How does a small protein grip a surface where greasy side chains lie interleaved with charged ones? That is the problem posed by this ArsR family transcriptional regulator from Bacillales, whose largely helical site mixes leucines and aromatic rings with arginine, lysine and aspartate. A binder has to cover the nonpolar parts without stranding the charges.

The target sequence: MDSSAPKHDVFQAIADPTRRKLLQLLADQELPVTVISGHFPMSRTAVSKHLRILAEAGLVKDRKIGREVRYRLDPDPLLELKRWLAYYDRYWDNKLSMLQHYVESSGDSGRSEGNVGMQEQSDSSEE

The starting binder, an 87-residue miniprotein: SSEEEAKEMAKKVDEMAEKLENGEASLKDAVEFIVNNFDKMDDKHRAKLFKAVIKNLKEMYEDIKEILRKAGAHYYFSVDEIEELQQ

A model of the two together, with the target as the first chain:
């Protein structure tokens, strides 16, 4: 039932630009590892490790055709991440403000009830 | 003391920004770092990390849109996103 449902770290899986290039190659075609590795300056073993990371995140699926295993993109986890990123992209003008609100509400160690505009402080000037 | 603390924070900020660019740290790691260290960072440190996060987010977003466009998943985009892809 949820054997791989959560993947958890789609961000980690896609944070690597090489893995994004792998997904670009697989976006419109289903390919075996031998063909995939011919597009990259790395060993077949290294490509296979990347594909495993992507598969664990749910970003690619494999399928056996005869004696060959082929990989293809599964766009579903990317759609969720894109929706999350689109939310921030629409508000990038206020990104620092949004990140600051997030930080103040979740990690403020002086979290006493901040009573009021506590941000306004004095930049002590010396003198 | 306070100068040494600032040097140590600048070093940690540089390390996190570099890890984001290398793919060794996720956006979640960067947000968590900011949350845990916000009060210890000055505005220069904050701006540096936010710049790295924003750059990383924009690069990922553009790559994801291109991957989805190649996959023929354009029917999953909103009207505004479709307009962006057509430009």
């Amino acid at each position: 039932m949820d054997s791989s449902a959560p993947k958890h770290d789609v961000f980690q899986a896609i944070a690597d630009p090489t893995r994004r290039k792998l997904l670009q190659l697989l976006a419109d075609q289903e390919l075996p590892v031998t063909v995939i590795s011919g597009h990259f300056p790395m060993s077949r073993t290294a490509v296979s490790k990347h594909l495993r990371i992507l598969a664990e995140a749910g970003l690619v699926k494999d399928r056996k055709i005869g004696r060959e295993v082929r990989y293809r993109l599964d766009p579903d986890p990317l759609l969720e991440l894109k929706r999350w990123l689109a939310y921030y992209d629409r508000y990038w003008d206020n990104k620092l403000s949004m990140l600051q609100h997030y930080v103040e509400s979740s990690g403020d160690s002086g979290r006493s009830e901040g009573n009021v505009g506590m941000q306004e402080q004095s930049d002590s000037s010396e003198e | 003391s306070s100068e040494e603390e600032a040097k140590e924070m600048a070093k940690k900020v540089d390390e996190m920004a570099e890890k984001l660019e290398n793919g060794e740290a996720s956006l979640k790691d960067a947000v968590e770092f900011i949350v845990n260290n916000f009060d210890k960072m000055d505005d220069k440190h904050r701006a540096k990390l936010f710049k790295a996060v924003i750059k990383n987010l924009k690069e990922m977003y553009e790559d994801i849109k291109e991957i989805l466009r190649k996959a023929g998943a354009h029917y999953y985009f909103s009207v505004d996103e479709i307009e962006e892809l057509q430009q």

Every structure and every change in binding here comes from computation, with nothing measured in the lab. Each trial mutates the working design, the best binder so far, and its mutations are kept only if it improves on that design.

Is K70R predicted to bind more strongly or more weakly than the starting design? The binder's Lys70, in helix 3, hydrogen-bonds to the backbone of target Gln24.

Neither: it is about on par. Arginine keeps that bond and reaches target Ala27, but the binder shifts, and its Lys58 and Ile64 lose target Trp92 and Leu78, respectively. Gain and loss may cancel.

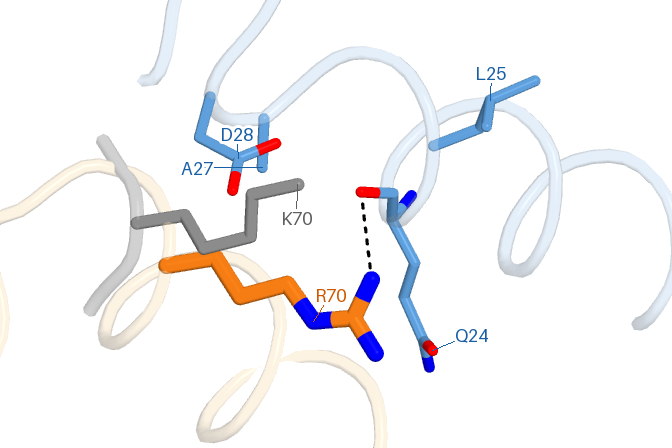
K70R near target Gln24 and Ala27, with the old side chain gray, the new one orange and target residues blue. In every panel, a dashed line is a polar contact in that particular model; only those that persist from model to model count as bonds in the text.

Is E84S worth pursuing for binding? The binder's Glu84, in helix 4, has no lasting contact with the target.

Not for binding, which is predicted to be unchanged. The binder settles a little differently, but serine finds no partner either, so this charge seems dispensable.

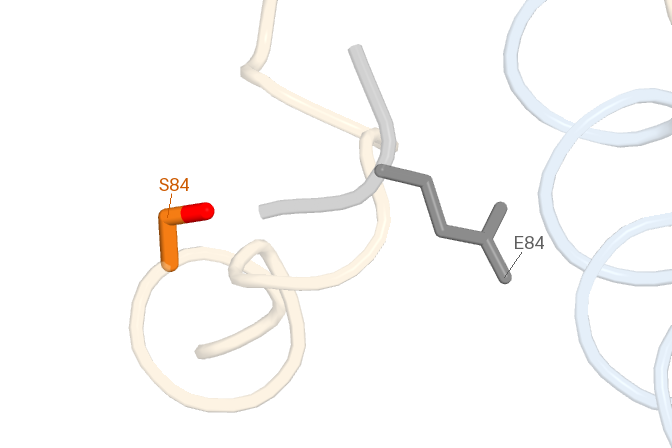
E84S, with the old binder laid onto the new pose and no target residue close enough to draw.

Is A25W/Y61M/D63E a stronger binder in the model? The binder's loop residue Ala25 makes no regular contact. In its helix 3, Tyr61 lies against target Leu85, Ala86 and Asp89, and Asp63 forms a salt bridge with target Arg20.

No, it is predicted to be weaker. Glutamate keeps the bridge, but tryptophan only grazes target Ala15 and methionine retains just Leu85. The binder moves, gaining contacts with target Phe11 and Trp84 while its Leu57 leaves target Trp92. Thinner coverage along helix 3 may be the cost, though no single mutation can be blamed.

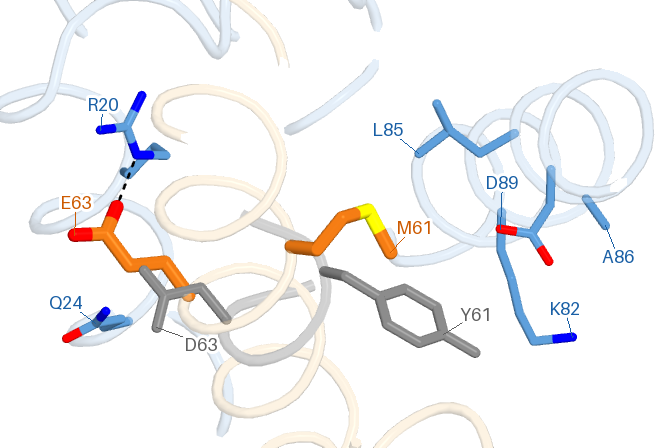
Y61M and D63E with target Arg20, Leu85, Ala86 and Asp89.

Suppose E24D/K58R/K70S were introduced: what would happen to binding? The binder's Glu24 is an unengaged loop residue, its Lys58 rests on target Trp92, and its Lys70 bonds to the target's Gln24 backbone.

Probably little change, by the prediction. Asp24 stays idle, Ser70 hydrogen-bonds to target Gln24, and Arg58 trades the tryptophan for salt bridges with target Asp89 and Asp93 as the binder repositions. Exposed ion pairs compete with water, which may explain why they bring no net gain.

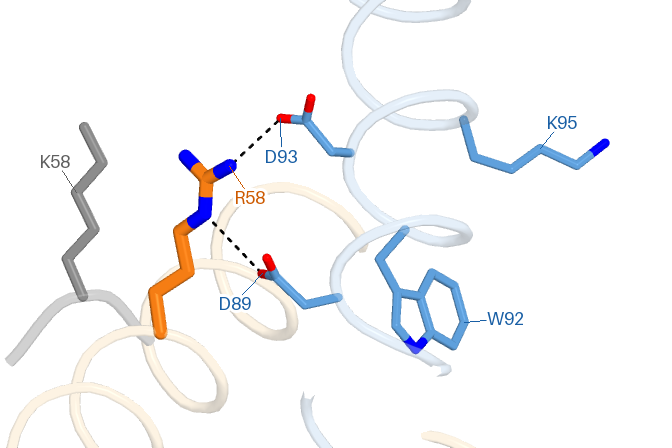
K58R with target Asp89, Trp92 and Asp93.

Does V35K lose predicted affinity? The binder's Val35, in helix 2, has no consistent target partner.

No, modelled affinity is preserved. The lysine is also unpaired, and although a shift brings binder Lys65 against target Lys82, position 35 appears to lie outside the interface.

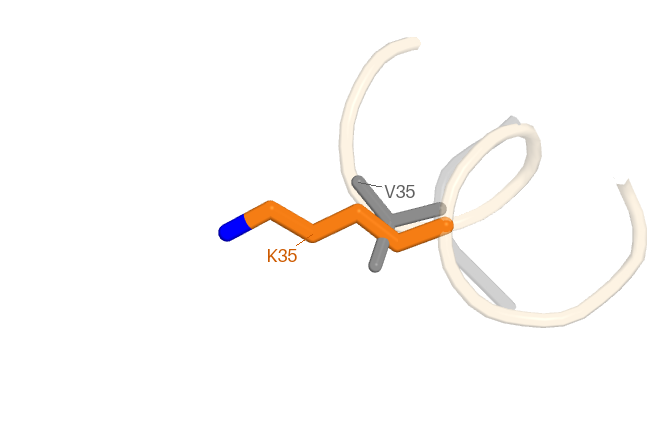
V35K, with the old binder laid onto the new pose and no target residue within drawing range.

Is G23F/A25F/V35I expected to be stronger or weaker than the working design? The binder's loop residue Gly23 brushes target Ala15, while its Ala25 and Val35 hold nothing.

It comes out about level. Phe23 leans on target Pro17 and binder Met60 reaches target Leu85, but Phe25 and Ile35 remain free. A ring added at the rim perhaps buries too little surface to matter.

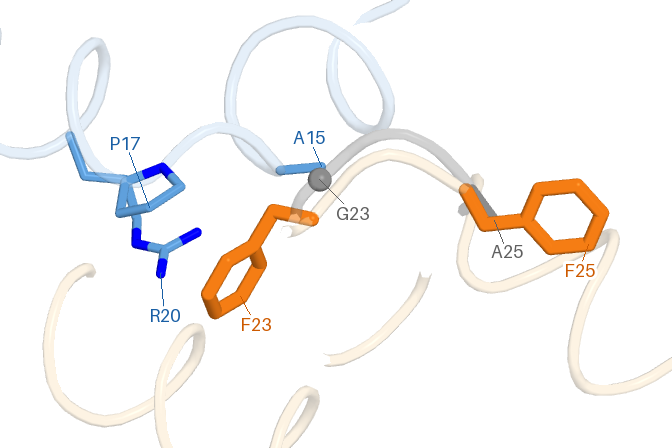
G23F and A25F near target Ala15 and Pro17, with the old binder laid onto the new pose.

Is D63E/I64M/I67K worth pursuing for binding? In the binder's helix 3, Asp63 pairs with target Arg20, Ile64 nestles among target Ile14, Leu78 and Leu81, and Ile67 meets target Leu23, Gln24, Leu73 and Leu78.

No, it is predicted to bind far worse. The model cannot place it reliably, so its contacts are unknown. A lysine charge among leucines is the likeliest culprit, but the other mutations may contribute.

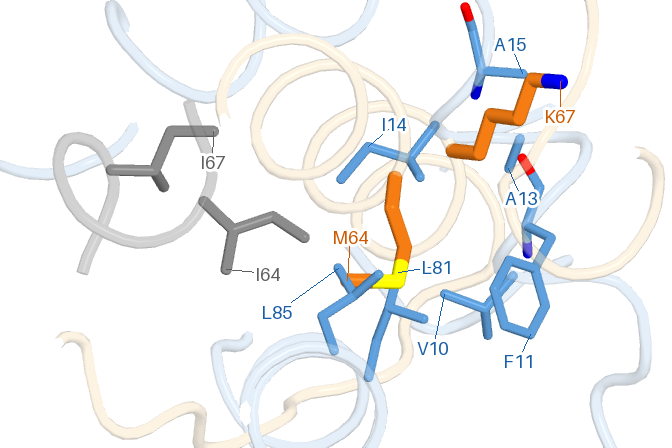
I64M and I67K laid onto the earlier design's pose, near target Phe11, Ile14, Leu81 and Leu85.

Is E24N/S26T/D39S a stronger binder by prediction? The binder's loop residue Ser26 skims target Gln12, and its Glu24 and helix 2 residue Asp39 have no stable partners.

No, it is equivalent. Threonine sits more snugly against target Gln12, plausibly through its extra methyl group, while Asn24 and Ser39 stay clear. These edge positions seem to tolerate modest polar swaps.

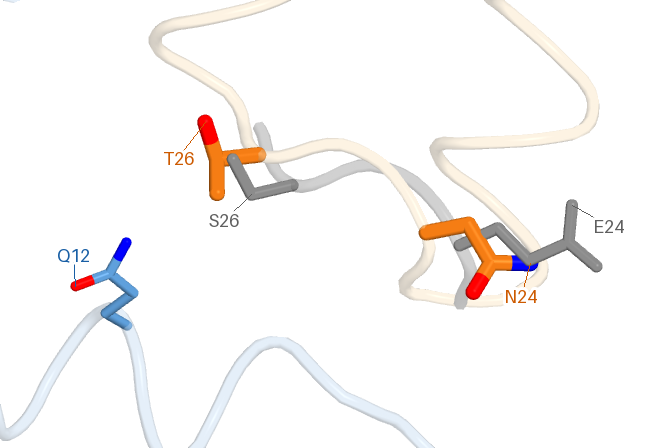
S26T and E24N beside target Gln12, with the old binder laid onto the new pose.

What would F50W/K65E/I67S do to binding? Along the binder's helix 3, Phe50 touches target Leu99, Lys65 just reaches target Lys82, and Ile67 fills the patch around target Leu23, Leu73 and Leu78.

Predicted binding weakens. In a shifted pose, Trp50 spreads over target Trp92, Leu96 and Leu99, and Glu65 forms a salt bridge with target Lys82, but Ser67 only skims the patch that isoleucine filled. Both trials that make position 67 polar fare badly, suggesting it needs nonpolar bulk, though neither isolates it.

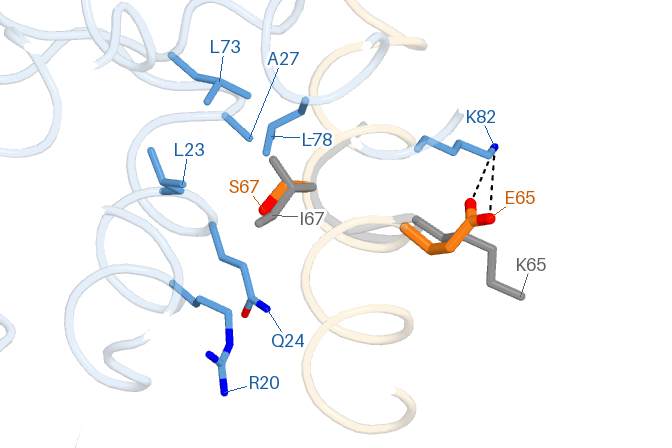
I67S and K65E with target Leu23, Leu73, Leu78 and Lys82.

Does Y61K lose affinity in the model? The binder's Tyr61 lays its ring against target Leu85, Ala86 and Asp89.

No, it gains predicted affinity and becomes the working design. Lys61 forms a salt bridge with target Asp89, a complementary charge that neither tyrosine nor methionine can offer. The binder also resettles: its Val31 reaches target Trp92 and its Met60 reaches target Leu85, while its Lys58, Ile64 and Leu68 give up some contact. Since Arg58 bridged to the same aspartate without a net gain, the new seating may matter as well as the charge.

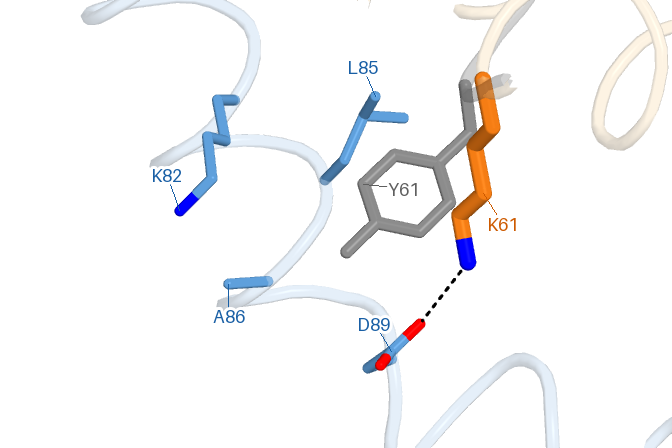
Y61K with target Leu85, Ala86 and Asp89.

Is I34F predicted to be stronger or weaker than this Lys61 design? The binder's Ile34, in helix 2, does not reliably reach the target.

Neither, the two are comparable. Phenylalanine meets target Trp92, and binder Val31 gains target Trp84 and Tyr88. However, binder Ile54 and Leu68 lose target Leu96 and Leu79, respectively, so packing seems merely redistributed.

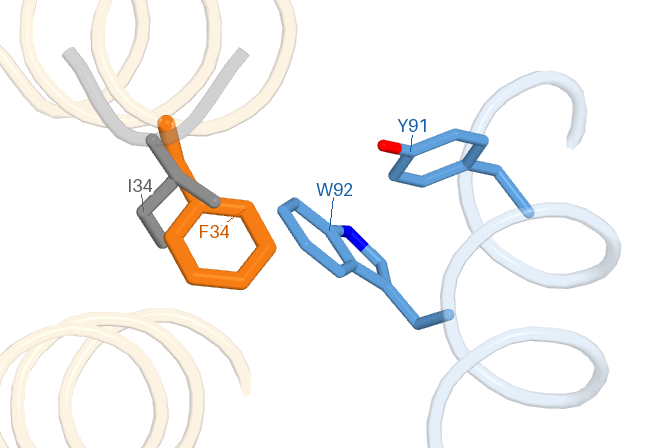
I34F beside target Tyr91 and Trp92.

Is D29E/F50L/A73R worth pursuing for binding? The binder's Asp29, in helix 2, grazes target Gln12, its Phe50 now covers target Lys95 and Leu99, and its loop residue Ala73 is free.

Not for binding, as the prediction is unchanged. Glu29 still only grazes the glutamine, Leu50 keeps target Leu99 alone, and Arg73 rests on target Pro75. Position 50 apparently can manage without a ring, unless the arginine makes up a loss.

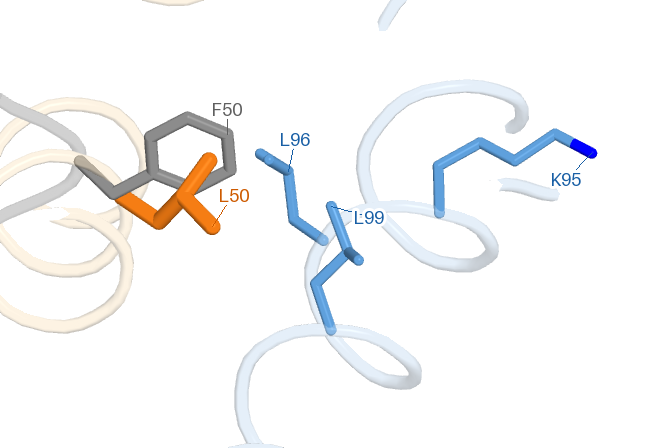
F50L with target Lys95, Leu96 and Leu99.

Is D29Y a stronger binder in the model? The binder's Asp29 has only its glancing contact with target Gln12.

No, it is predicted to be weaker. Tyrosine finds no regular partner, and the binder shifts, even gaining contacts with target Trp92, Leu85 and Leu78. The contacts do not explain the decline.

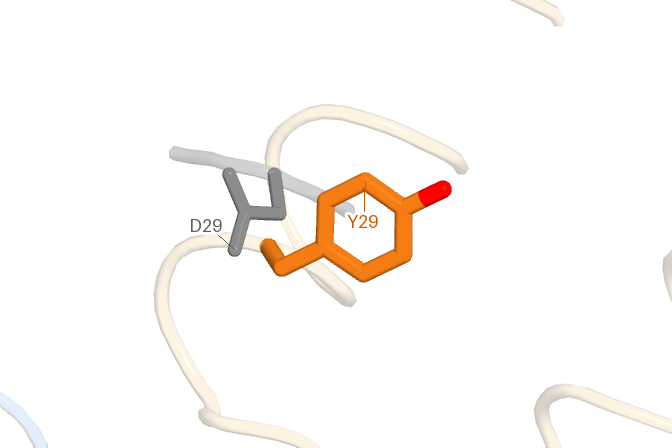
D29Y, with the old binder laid onto the new pose and no target residue near enough to show.

Suppose R46K were introduced: how would binding respond? The binder's Arg46, early in helix 3, has no persistent hold on the target.

The model expects little change. Lysine keeps the positive charge and likewise stays unengaged, which probably accounts for it. Elsewhere, binder Leu68 regains target Lys82.

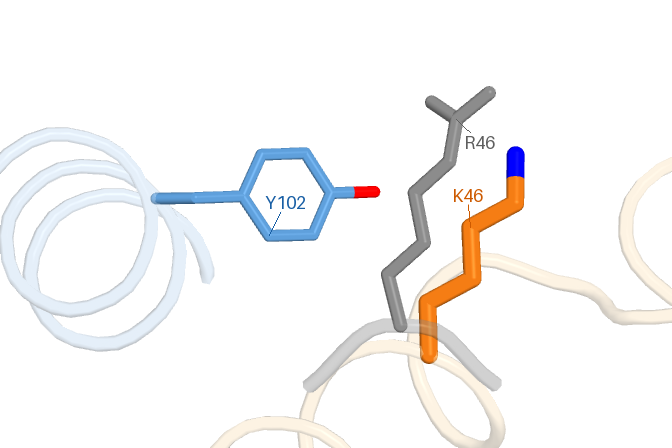
R46K near target Tyr102.

Does G23Y/S26L/L68V lose predicted affinity? In the binder's loop, Gly23 lightly touches target Gln12, Ala15 and Asp16, and Ser26 lies against target Phe11. Its Leu68, in helix 3, contacts target Leu78 and Leu79.

Yes, predicted affinity drops sharply, and no trustworthy complex emerges. Valine is shorter than leucine and less suited to a helix, so it may loosen the nonpolar patch. Crowding in the loop is also possible, although Phe23 and Thr26 were tolerated in earlier combinations.

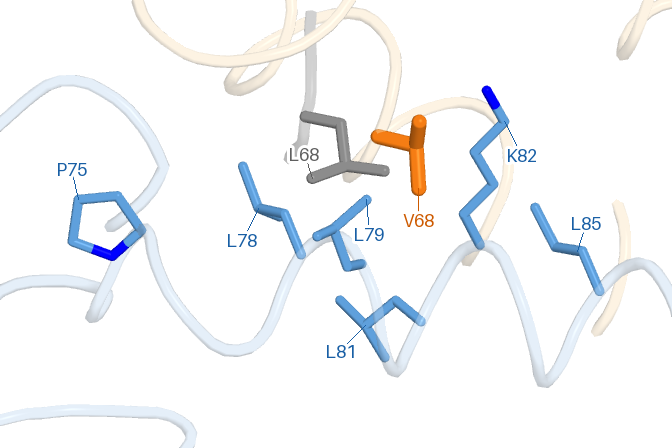
L68V with target Pro75, Leu78, Leu79 and Lys82.

Is D29E/L57H/M60I predicted to be stronger or weaker than the working design? The binder's Asp29 brushes target Gln12. In its helix 3, Leu57 now touches target Leu85, and Met60 spans target Arg20 and Leu85.

Stronger, and all three mutations are carried forward. His57 hydrogen-bonds to the backbone of target Leu85 while lying against that residue, Asp89 and Trp92. Ile60 sits against target Ile14 and Arg20, binder Glu81 pairs with target Lys82, and Glu29 remains marginal. A ring that can both pack and hydrogen-bond plausibly suits this mixed surface, but the credit cannot be divided.

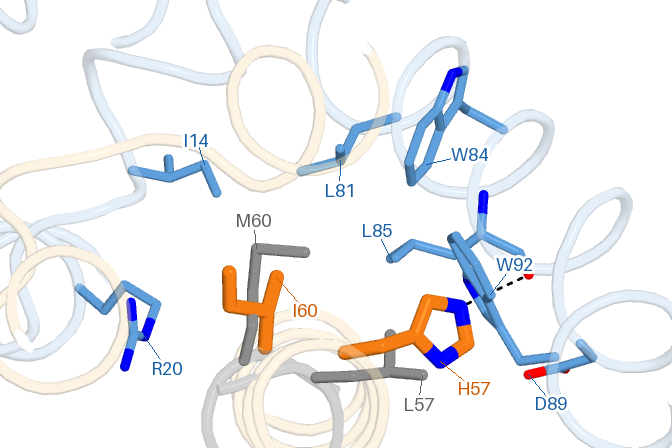
L57H and M60I with target Ile14, Arg20, Leu85, Asp89 and Trp92.

Is F50L/K70A/L85F worth pursuing for binding? The binder's Phe50 covers target Lys95 and Leu99, its Lys70 bonds to the target's Gln24 backbone, and its own Leu85, in helix 4, makes no firm contact.

Not for binding, which is computed to be about the same. Leu50 touches target Trp92 and Leu99, Ala70 merely brushes target Ala27 and Asp28, and Phe85 stays free. Binder Ile67 loses target Leu78. With arginine, serine and alanine all tolerated at position 70, its hydrogen bond looks optional.

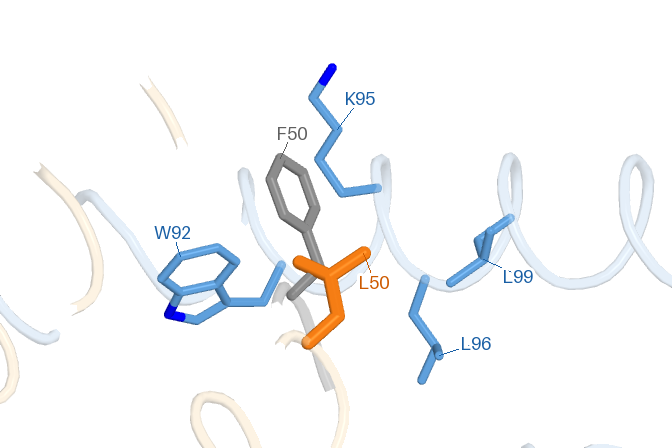
F50L with target Trp92, Lys95 and Leu99.

Which design is best overall? It is the one carrying D29E/L57H/M60I/Y61K, predicted to bind far better than the start, with a confidently modelled interface.

Its sequence: SSEEEAKEMAKKVDEMAEKLENGEASLKEAVEFIVNNFDKMDDKHRAKLFKAVIKNHKEIKEDIKEILRKAGAHYYFSVDEIEELQQ

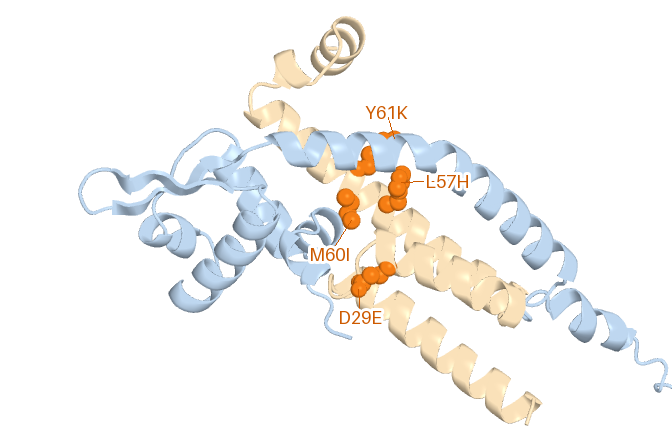
The final complex, with the target pale blue, the binder pale orange and side chains that differ from the start as orange spheres.

What does this target want from a binder? The predictions favor an interface carried by the binder's helix 3, with nonpolar side chains at Ile64, Ile67 and Leu68 against the target's leucine cluster around Leu78. Farther along, binder Phe50, Val53 and Ile54 cover the stretch from target Trp92 to Leu99, and leucine appears acceptable at position 50. From helix 2, binder Leu27 and Val31 meet target Trp84.

Between the two nonpolar patches, the predictions favor matched polar chemistry: binder Lys61 opposite target Asp89 and, as a combination, binder His57 at the target's Leu85 backbone with Ile60 against target Ile14. The best design also retains salt bridges from binder Asp63 and Glu81 to target Arg20 and Lys82, respectively.

The predictions argue against tyrosine at binder position 29 and, on the evidence of combined mutations only, against a polar residue at 67 or a shorter one at 68. Extra contacts at the rim, or swaps at positions facing away from the target, bring no predicted gain.